A binder for this site on the CoA-binding domain-containing protein from Alphaproteobacteria has to cover a surface rich in arginines, with acidic groups and hydrophobic patches scattered among them. The chemical problem is to bury those patches while leaving the charges either paired or exposed to water.

Target sequence: MNFDDEDRVIDSVLANTKTIALIGASVKEERASNSVMRNLLKRGYQVFPVNPGHAGGEILGQECFAKLTDIEHEIDMVDVFRRSDAVPEIVEEAIKCQVKTLWLQLDIGHAEAEAKARKNGITVISNRCPNIEFRRQESS

Starting minibinder, 92 residues: QNEDYYYDYDYEEGYSDAQEMVAYAVRSAKRRHMRRREQVEQEEDEELREELFQAADRAFQRYLEALEEEAKEDPKLYEAFIREIERLLRNQ

Structure prediction before any mutation:
């Protein structure tokens, strides 16, 4: 029986992801979503921020969309910085867009919605922060 | 403030303090580590079980080191990290 290593899955996801829709993006530098978006951009990912309040404008120089389904690009990963009770709706949109990965930030989780995403072939990473995972990779 | 901060407020309500995010990350890592060890206990092969325990311990240590490196970017975050590590050690 093999012990699965969640870290190997995370490493593979980060290595194979190119386009990211970041749900709950913020212009505020003190927010985790801003810090993570900045780091993702620095590392060469294409990031599409989603925030209805900034739709039509920009966040960190990237065109901002009102919702995931408004983005006319293939999306590899949906990165979620919303309250857990918003996750079911986000999963429905992720399924419609045929995204490969759903990444829920620290303290974000919804067991039923996560199970639905997995049943639809979506890789789910939850309760993790990309900034920390990049550091973990670099220290090995 | 208008709708453009609505999603930030809803999401960031529990994270308005970056120190709380770091503390949560430490506690969450510990819970994840304990779950990994519980799963390993179910392995019947004694030699493999011991190897998996060691792998789980290394993965936990690596994650805490990564979290520490991220927290070092800001003295307030680093203080929160250290405080939570001390709390974790007291409650073992």
């Amino acid at each position: 029986m093999n012990f699965d290593d969640e870290d190997r899955v995370i490493d593979s996801v980060l290595a194979n992801t190119k386009t990211i829709a970041l749900i709950g993006a913020s212009v505020k530098e003190e927010r985790a979503s801003n810090s993570v978006m900045r780091n993702l951009l620095k590392r060469g990912y294409q990031v599409f921020p989603v925030n209805p309040g900034h739709a039509g404008g920009e966040i960190l120089g990237q065109e901002c969309f009102a919702k995931l389904t408004d983005i006319e690009h293939e999306i590899d990963m949906v990165d979620v910085f919303r309250r857990s009770d918003a996750v079911p709706e986000i999963v429905e949109e992720a399924i419609k867009c045929q995204v490969k990965t759903l990444w829920l930030q620290l303290d974000i989780g919804h067991a039923e919605a996560e199970a639905k995403a997995r049943k639809n072939g979506i890789t789910v990473i939850s309760n993790r922060c990309p900034n920390i995972e990049f550091r973990r990779q670099e220290s090995s | 403030q208008n709708e453009d901060y609505y999603y930030d407020y809803d999401y960031e309500e529990g994270y308005s303090d970056a120190q709380e995010m770091v503390a949560y990350a430490v506690r969450s890592a510990k819970r994840r580590h304990m779950r990994r060890r519980e799963q390993v206990e179910q392995e019947e092969d004694e030699e493999l079980r011991e190897e998996l325990f060691q792998a789980a311990d290394r993965a936990f240590q690596r994650y805490l080191e990564a979290l520490e490196e991220e927290a070092k970017e800001d003295p307030k975050l680093y203080e929160a990290f250290i405080r939570e590590i001390e709390r974790l050690l007291r409650n073992q």

All structures and effects on binding here were computed, and none was measured. Each mutant was made from the reference, the best design up to that point, and compared with it. Substitutions were always in the binder, and the contact partners named for binder residues belong to the target.

## Mutant 1: Y24R

Binder Tyr24, in helix 2, lay against target Leu106 and Asp107. With arginine there, predicted affinity was essentially unchanged. The binder shifted, and Arg24 formed a salt bridge with Asp107 but lost Leu106, so the charge pair may simply have offset the lost packing. The starting design remained the reference.

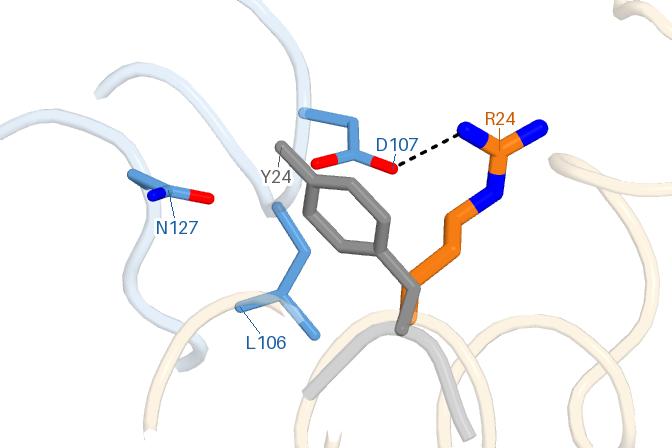
Y24R with target Leu106, Asp107 and Asn127; in the close-ups, old side chains are gray, new ones orange and target residues blue. The close-ups each come from a single predicted structure, whose polar contacts are dashed; only those that persist from model to model count as bonds in the text.

## Mutant 2: D4N

Binder Asp4, in helix 1, had no lasting contact with the target. The mutant was neither a better nor a poorer predicted binder, and was not kept. Although the binder moved, Asn4 also found no partner, suggesting that this charge mattered little.

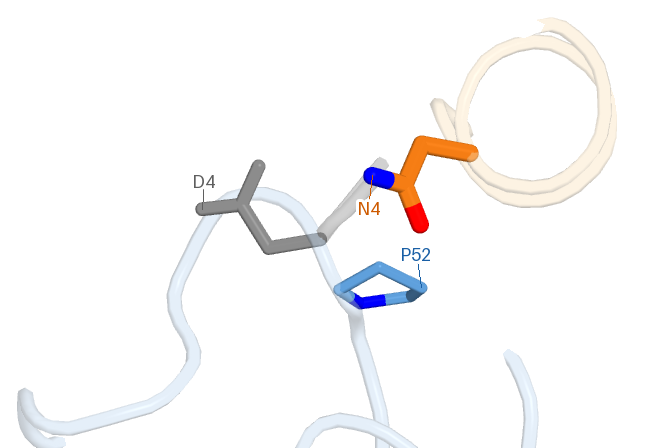
D4N with target Pro52, the old binder overlaid on the new pose.

## Mutant 3: E43P

Binder Glu43 sat in a loop without a regular target partner. Proline left predicted affinity about level. It reached target Met1, but this contact at the chain end apparently added little, and the reference stood.

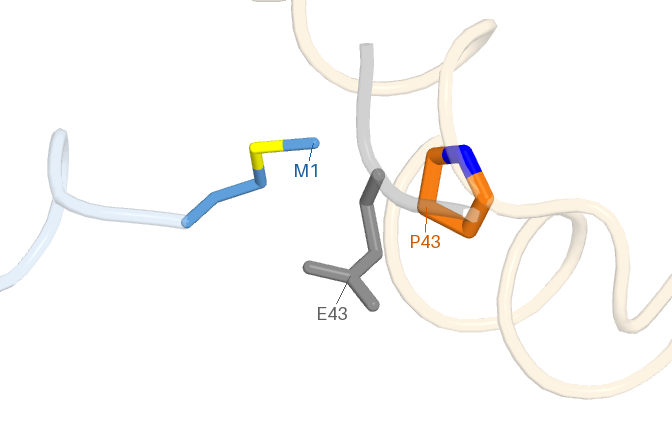
E43P with target Met1.

## Mutant 4: R62F

Binder Arg62, in helix 3, touched target Ser140 and Arg136, despite sharing the latter's positive charge. Predicted affinity fell with phenylalanine. The ring made no persistent contact, the binder shifted, and binder Arg36 lost its salt bridge to Glu6. Any relief of repulsion was probably outweighed by these losses, and the substitution was dropped.

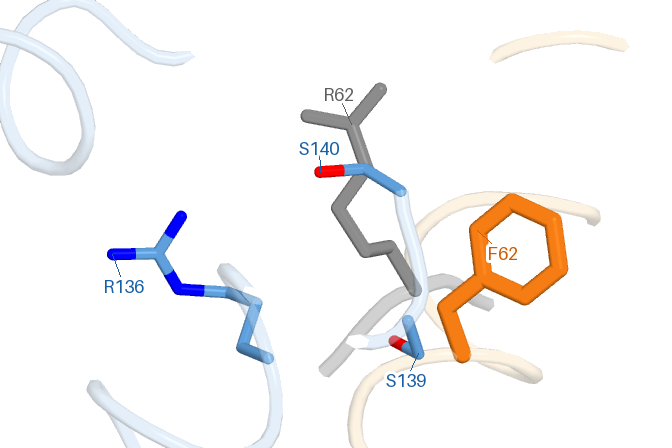
R62F with target Arg136, Ser139 and Ser140.

## Mutant 5: D8Y

Binder Asp8, in helix 1, only grazed target Lys28 and Arg31. With tyrosine the modelled interface improved, and this mutant became the reference. Tyr8 had no stable contact of its own, but binder Ser16 gained hydrogen bonds to Arg31 and, backbone to backbone, to Ala32. The benefit was presumably indirect, through the arrangement of the following loop.

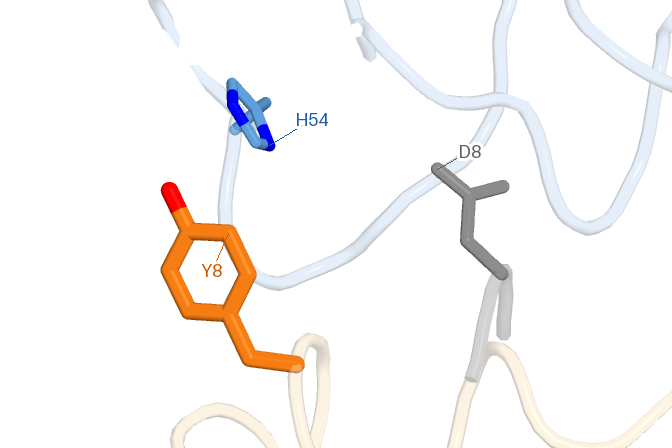
D8Y with target His54, the old binder overlaid on the new pose.

## Mutant 6: A25L

Binder Ala25, in helix 2, rested against target Leu106. Predicted affinity decreased sharply with leucine, which was discarded. The complex could no longer be modelled reliably, so no new contacts could be read. A likely explanation is that there was room for a methyl group but not for a larger, branched side chain.

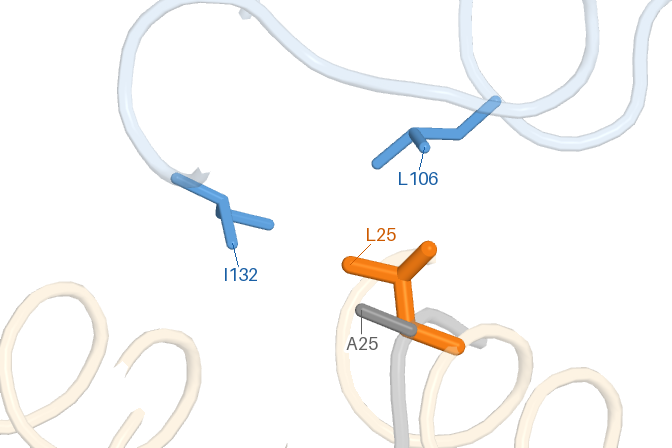
A25L with target Leu106 and Ile132.

## Mutant 7: R62I

Isoleucine replaced binder Arg62, the neighbor of target Arg136 and Ser140. Predicted affinity held roughly steady, and the reference was retained. Unlike phenylalanine, Ile62 stayed against Arg136, which suggests that an aliphatic side chain could do much of the arginine's job. Removing the like charge brought no net gain.

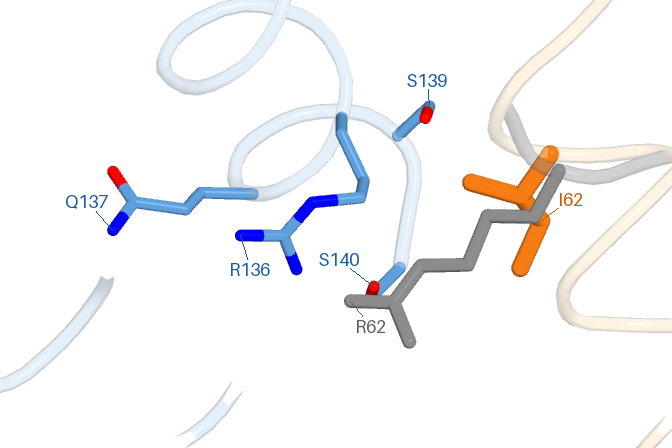
R62I with target Arg136, Gln137, Ser139 and Ser140.

## Mutant 8: E70G

Binder Glu70, in helix 3, hydrogen-bonded to target Asn131 and formed a salt bridge with Arg135. The glycine mutant was a much poorer predicted binder and was set aside. Its placement on the target was too uncertain to interpret. Glycine removes every side-chain interaction and also destabilizes helices, and either effect could have contributed.

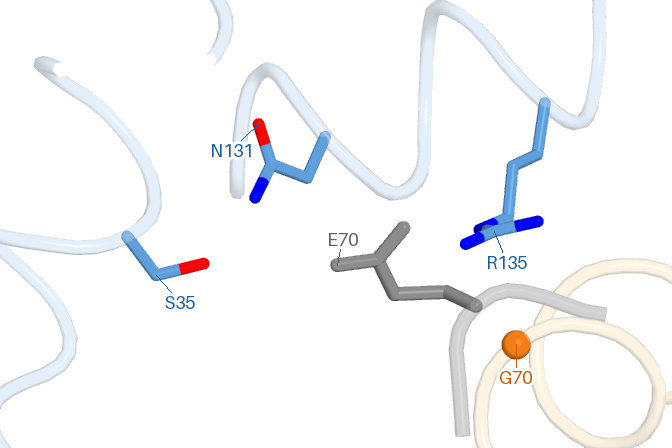
E70G with target Ser35, Asn131 and Arg135.

## Mutant 9: D17E

Binder Asp17, in the loop before helix 2, was salt-bridged to target Arg31. When it was lengthened to glutamate, the modelled interface deteriorated. Glu17 kept the bridge and added a hydrogen bond to the Ala32 backbone, but the binder moved and its Tyr11 left Gly24, Asn51 and Pro52. The local gain seems to have cost more valuable packing, so aspartate stayed.

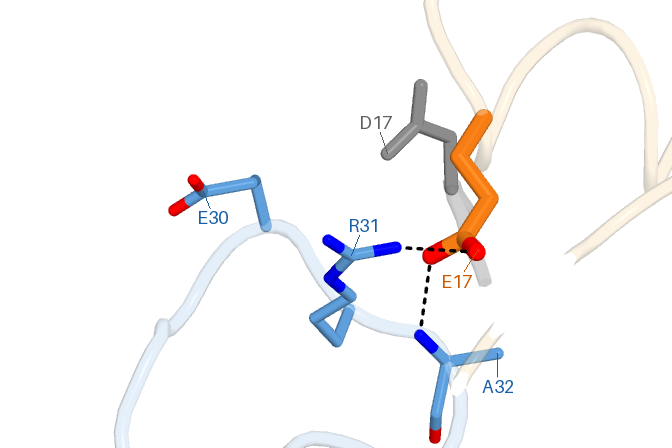
D17E with target Glu30, Arg31 and Ala32.

## Mutant 10: R62Y

Binder Arg62, still beside target Arg136 and Ser140, was changed to tyrosine. Predicted affinity decreased, leaving the reference in place. Like phenylalanine, Tyr62 failed to engage the target, and binder Arg36 again lost Glu6. Rigid aromatic rings apparently fitted this spot less well than arginine or isoleucine.

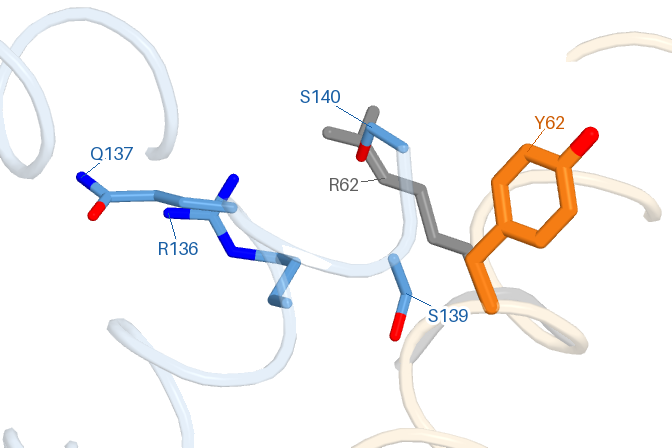
R62Y with target Arg136, Gln137, Ser139 and Ser140.

## Mutant 11: G14P

Binder Gly14, in the loop, brushed target Phe81, Arg82 and Arg83. Proline made no appreciable difference to predicted affinity and was not adopted. Pro14 met Ile108, while binder Ser16 lost its bonds to Arg31 and Ala32; the gains and losses may have cancelled.

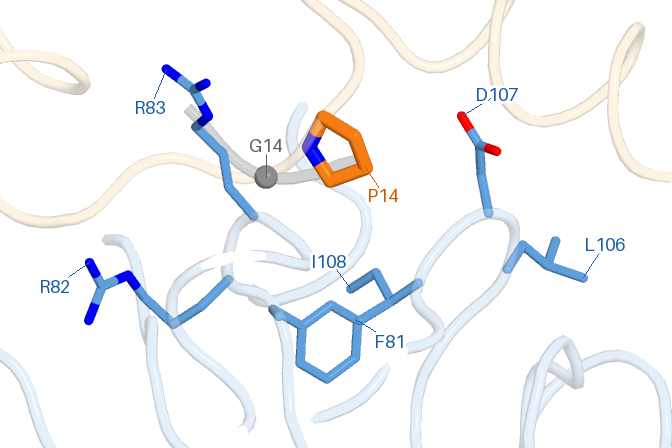
G14P with target Phe81, Arg82, Arg83, Leu106, Asp107 and Ile108.

## Mutant 12: Y15V

In the reference, binder loop residue Tyr15 leaned on target Asp107. Predicted affinity rose substantially with valine, and the mutant became the new reference, carrying D8Y+Y15V. The binder repositioned, with Val15 against Arg82. Binder Glu12 gained hydrogen bonds to Ser26 and Asn51, while binder Ser16 gave up Arg31 and Ala32. The smaller, β-branched side chain probably let the loop settle into a better fit.

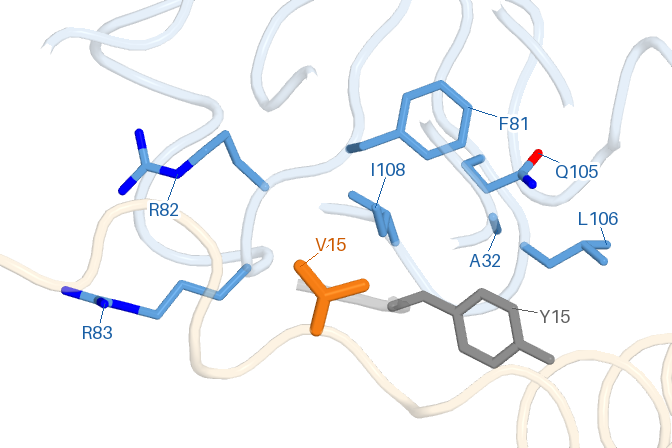
Y15V with target Ala32, Phe81, Arg82, Arg83, Gln105, Leu106 and Ile108.

## Mutant 13: D17E

In the rearranged loop, binder Asp17 no longer had a consistent target partner. Glutamate on this background made a far poorer predicted binder and was rejected. Glu17 reached Arg31 to form a salt bridge, but the binder shifted and its Tyr11 again lost Gly24, Asn51 and Pro52. Seeing this trade on both backgrounds suggested that the tyrosine's packing was worth more than the charge pair.

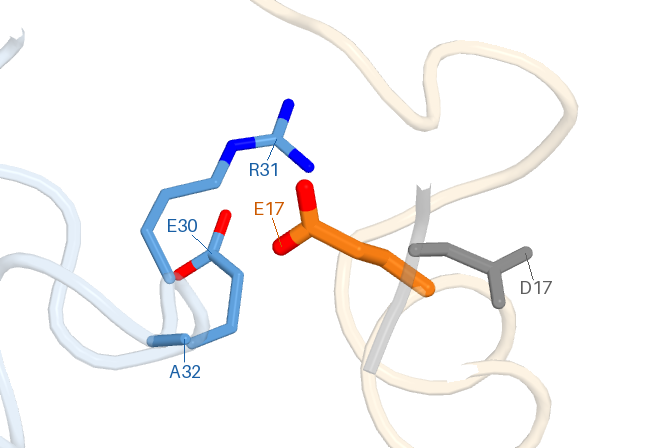
D17E on the D8Y+Y15V background, with target Glu30, Arg31 and Ala32.

## Mutant 14: V15G

Binder Val15 sat against target Arg82. Predicted affinity fell steeply with glycine, so valine was retained. The Gly15 backbone hydrogen-bonded to Arg31 instead, the binder moved, and its Ser16 lost a hydrogen bond to Asp107. Small size alone therefore did not explain valine's advantage over tyrosine; the loop probably also needed some packing and conformational restraint.

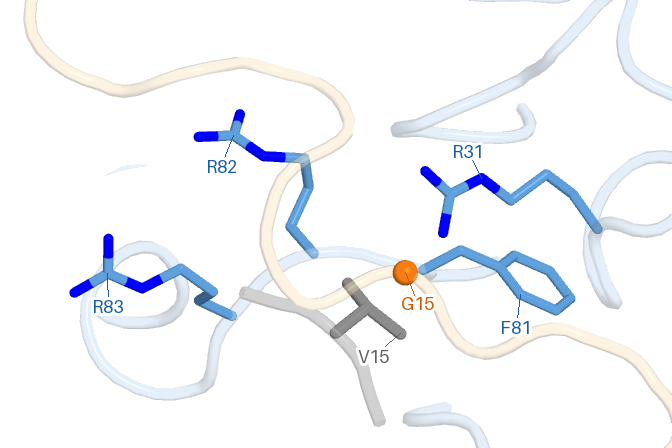
V15G with target Arg31, Phe81, Arg82 and Arg83.

## Mutant 15: Y11R

Binder Tyr11 nestled among target Gly24, Asn51, Pro52 and Arg82, hydrogen-bonding to Arg82 through both backbone and side chain. With arginine the modelled interface deteriorated severely, and the reference was unchanged. Arg11 held none of these contacts, and in the shifted complex binder Glu12 lost Ser26 and Arg31. A flexible cation next to Arg82 was probably a poor replacement for a ring that anchored the loop.

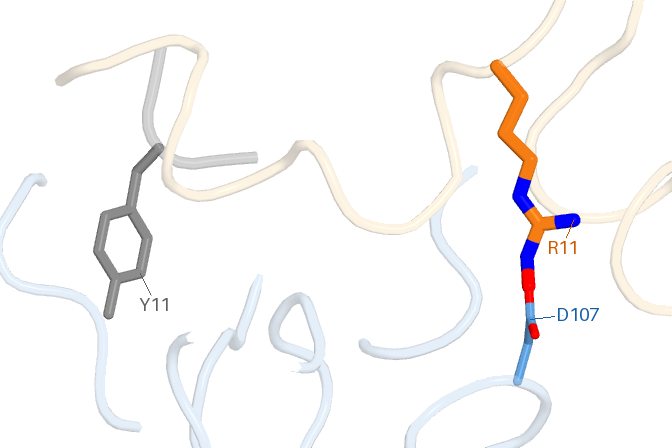
Y11R with target Asp107, the old binder overlaid on the new pose.

## Mutant 16: E70T

Binder Glu70 now touched target Ile132 as well as bonding to Asn131 and Arg135. Predicted affinity scarcely moved with threonine, and glutamate stayed. Thr70 lost Asn131 but kept Ile132 and hydrogen-bonded to Arg135. Together with the earlier glycine mutant, this implied that the position needed a side chain, though not necessarily a charged one.

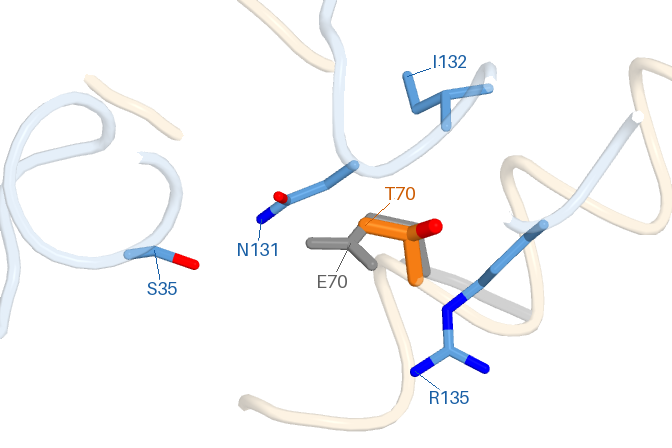
E70T with target Ser35, Asn131, Ile132 and Arg135.

## Mutant 17: E69D

Binder Glu69, in helix 3, lay alongside target Arg135. The aspartate mutant was an equivalent predicted binder and did not displace the reference. Asp69 made the same contact, so the length of this acidic side chain seemed unimportant.

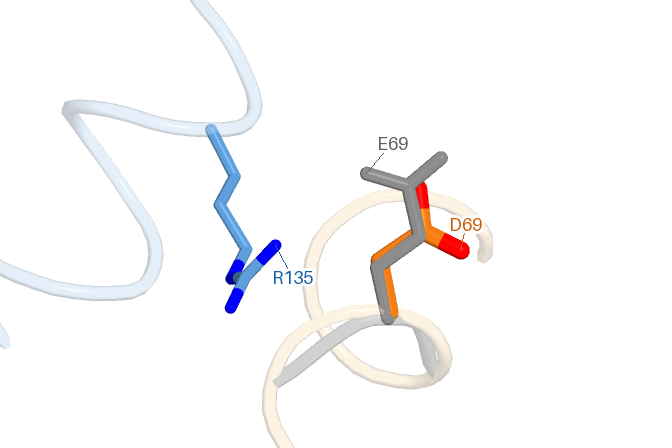
E69D with target Arg135.

## Mutant 18: A66E

Binder Ala66, in helix 3, fitted against target Arg135 and Arg136. Glutamate caused a large decrease in predicted affinity and was not carried forward. Glu66 paired with neither arginine and only skimmed Ser139, while the binder shifted and its Ser16 lost Asp107. The space was probably too tight for glutamate, however complementary its charge.

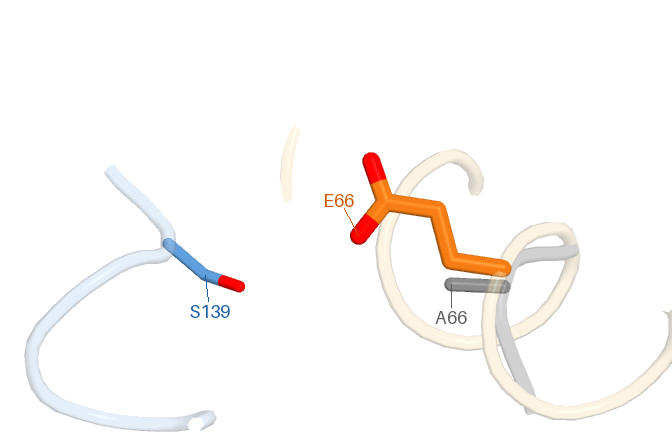
A66E with target Ser139, the old binder overlaid on the new pose.

## Mutant 19: Y11W

Tryptophan replaced binder Tyr11 in its niche among target Gly24, Asn51, Pro52 and Arg82. Predicted affinity fell, though less than with arginine, and tyrosine was kept. Trp11 preserved the packing and the backbone hydrogen bond, and also reached Ile23 and Val50, but lost the side-chain hydrogen bond to Arg82. The extra surface apparently did not make up for the missing hydroxyl.

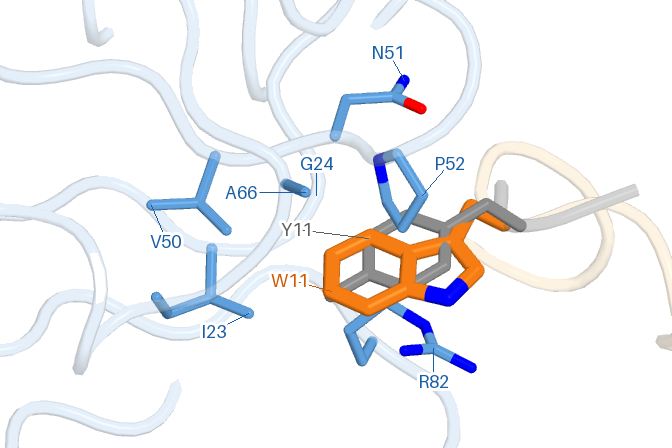
Y11W with target Ile23, Gly24, Val50, Asn51, Pro52, Ala66 and Arg82.

## Final design

The best design was D8Y+Y15V, a far better predicted binder than the starting sequence, with a confidently modelled interface.

Final sequence: QNEDYYYYYDYEEGVSDAQEMVAYAVRSAKRRHMRRREQVEQEEDEELREELFQAADRAFQRYLEALEEEAKEDPKLYEAFIREIERLLRNQ

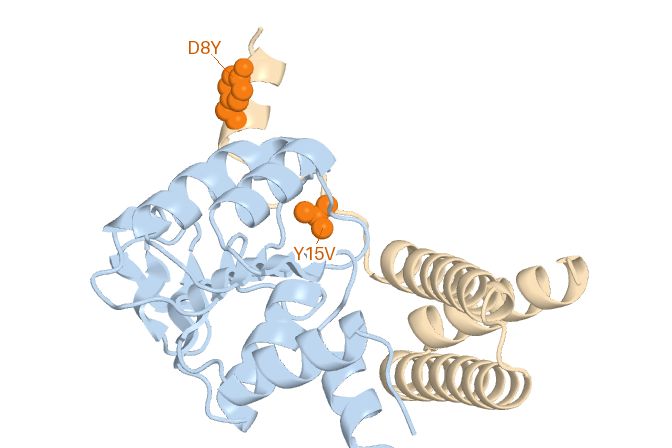
The final complex, with the target pale blue, the binder pale orange and the side chains that differ from the start as orange spheres.

## What the target wants

The predictions favored a well-seated binder loop, with tyrosine at position 11 against target Gly24, Asn51, Pro52 and Arg82, and compact valine at 15, also against Arg82. In that arrangement binder Glu12 bonded to Ser26, Asn51 and Arg31, and binder Ser16 to Asp107, although neither was varied. Tyrosine at 8 seemed to help indirectly.

On the binder's helices, the models preferred alanine at 25, facing Leu106, and at 66, facing Arg135 and Arg136. Position 70 accepted glutamate or threonine, each able to bond to Arg135, and position 62 accepted arginine or isoleucine against Arg136. Binder Tyr63 and Leu67 covered Ile132 but were not tested.

The predictions argued against enlarging either alanine, glycine at 15 or 70, aromatic rings at 62, and arginine or tryptophan at 11. They also disfavored glutamate at 17, whose salt bridge came with the displacement of binder Tyr11. On this charged surface, preserving the modelled fit appeared to matter more than adding charge pairs.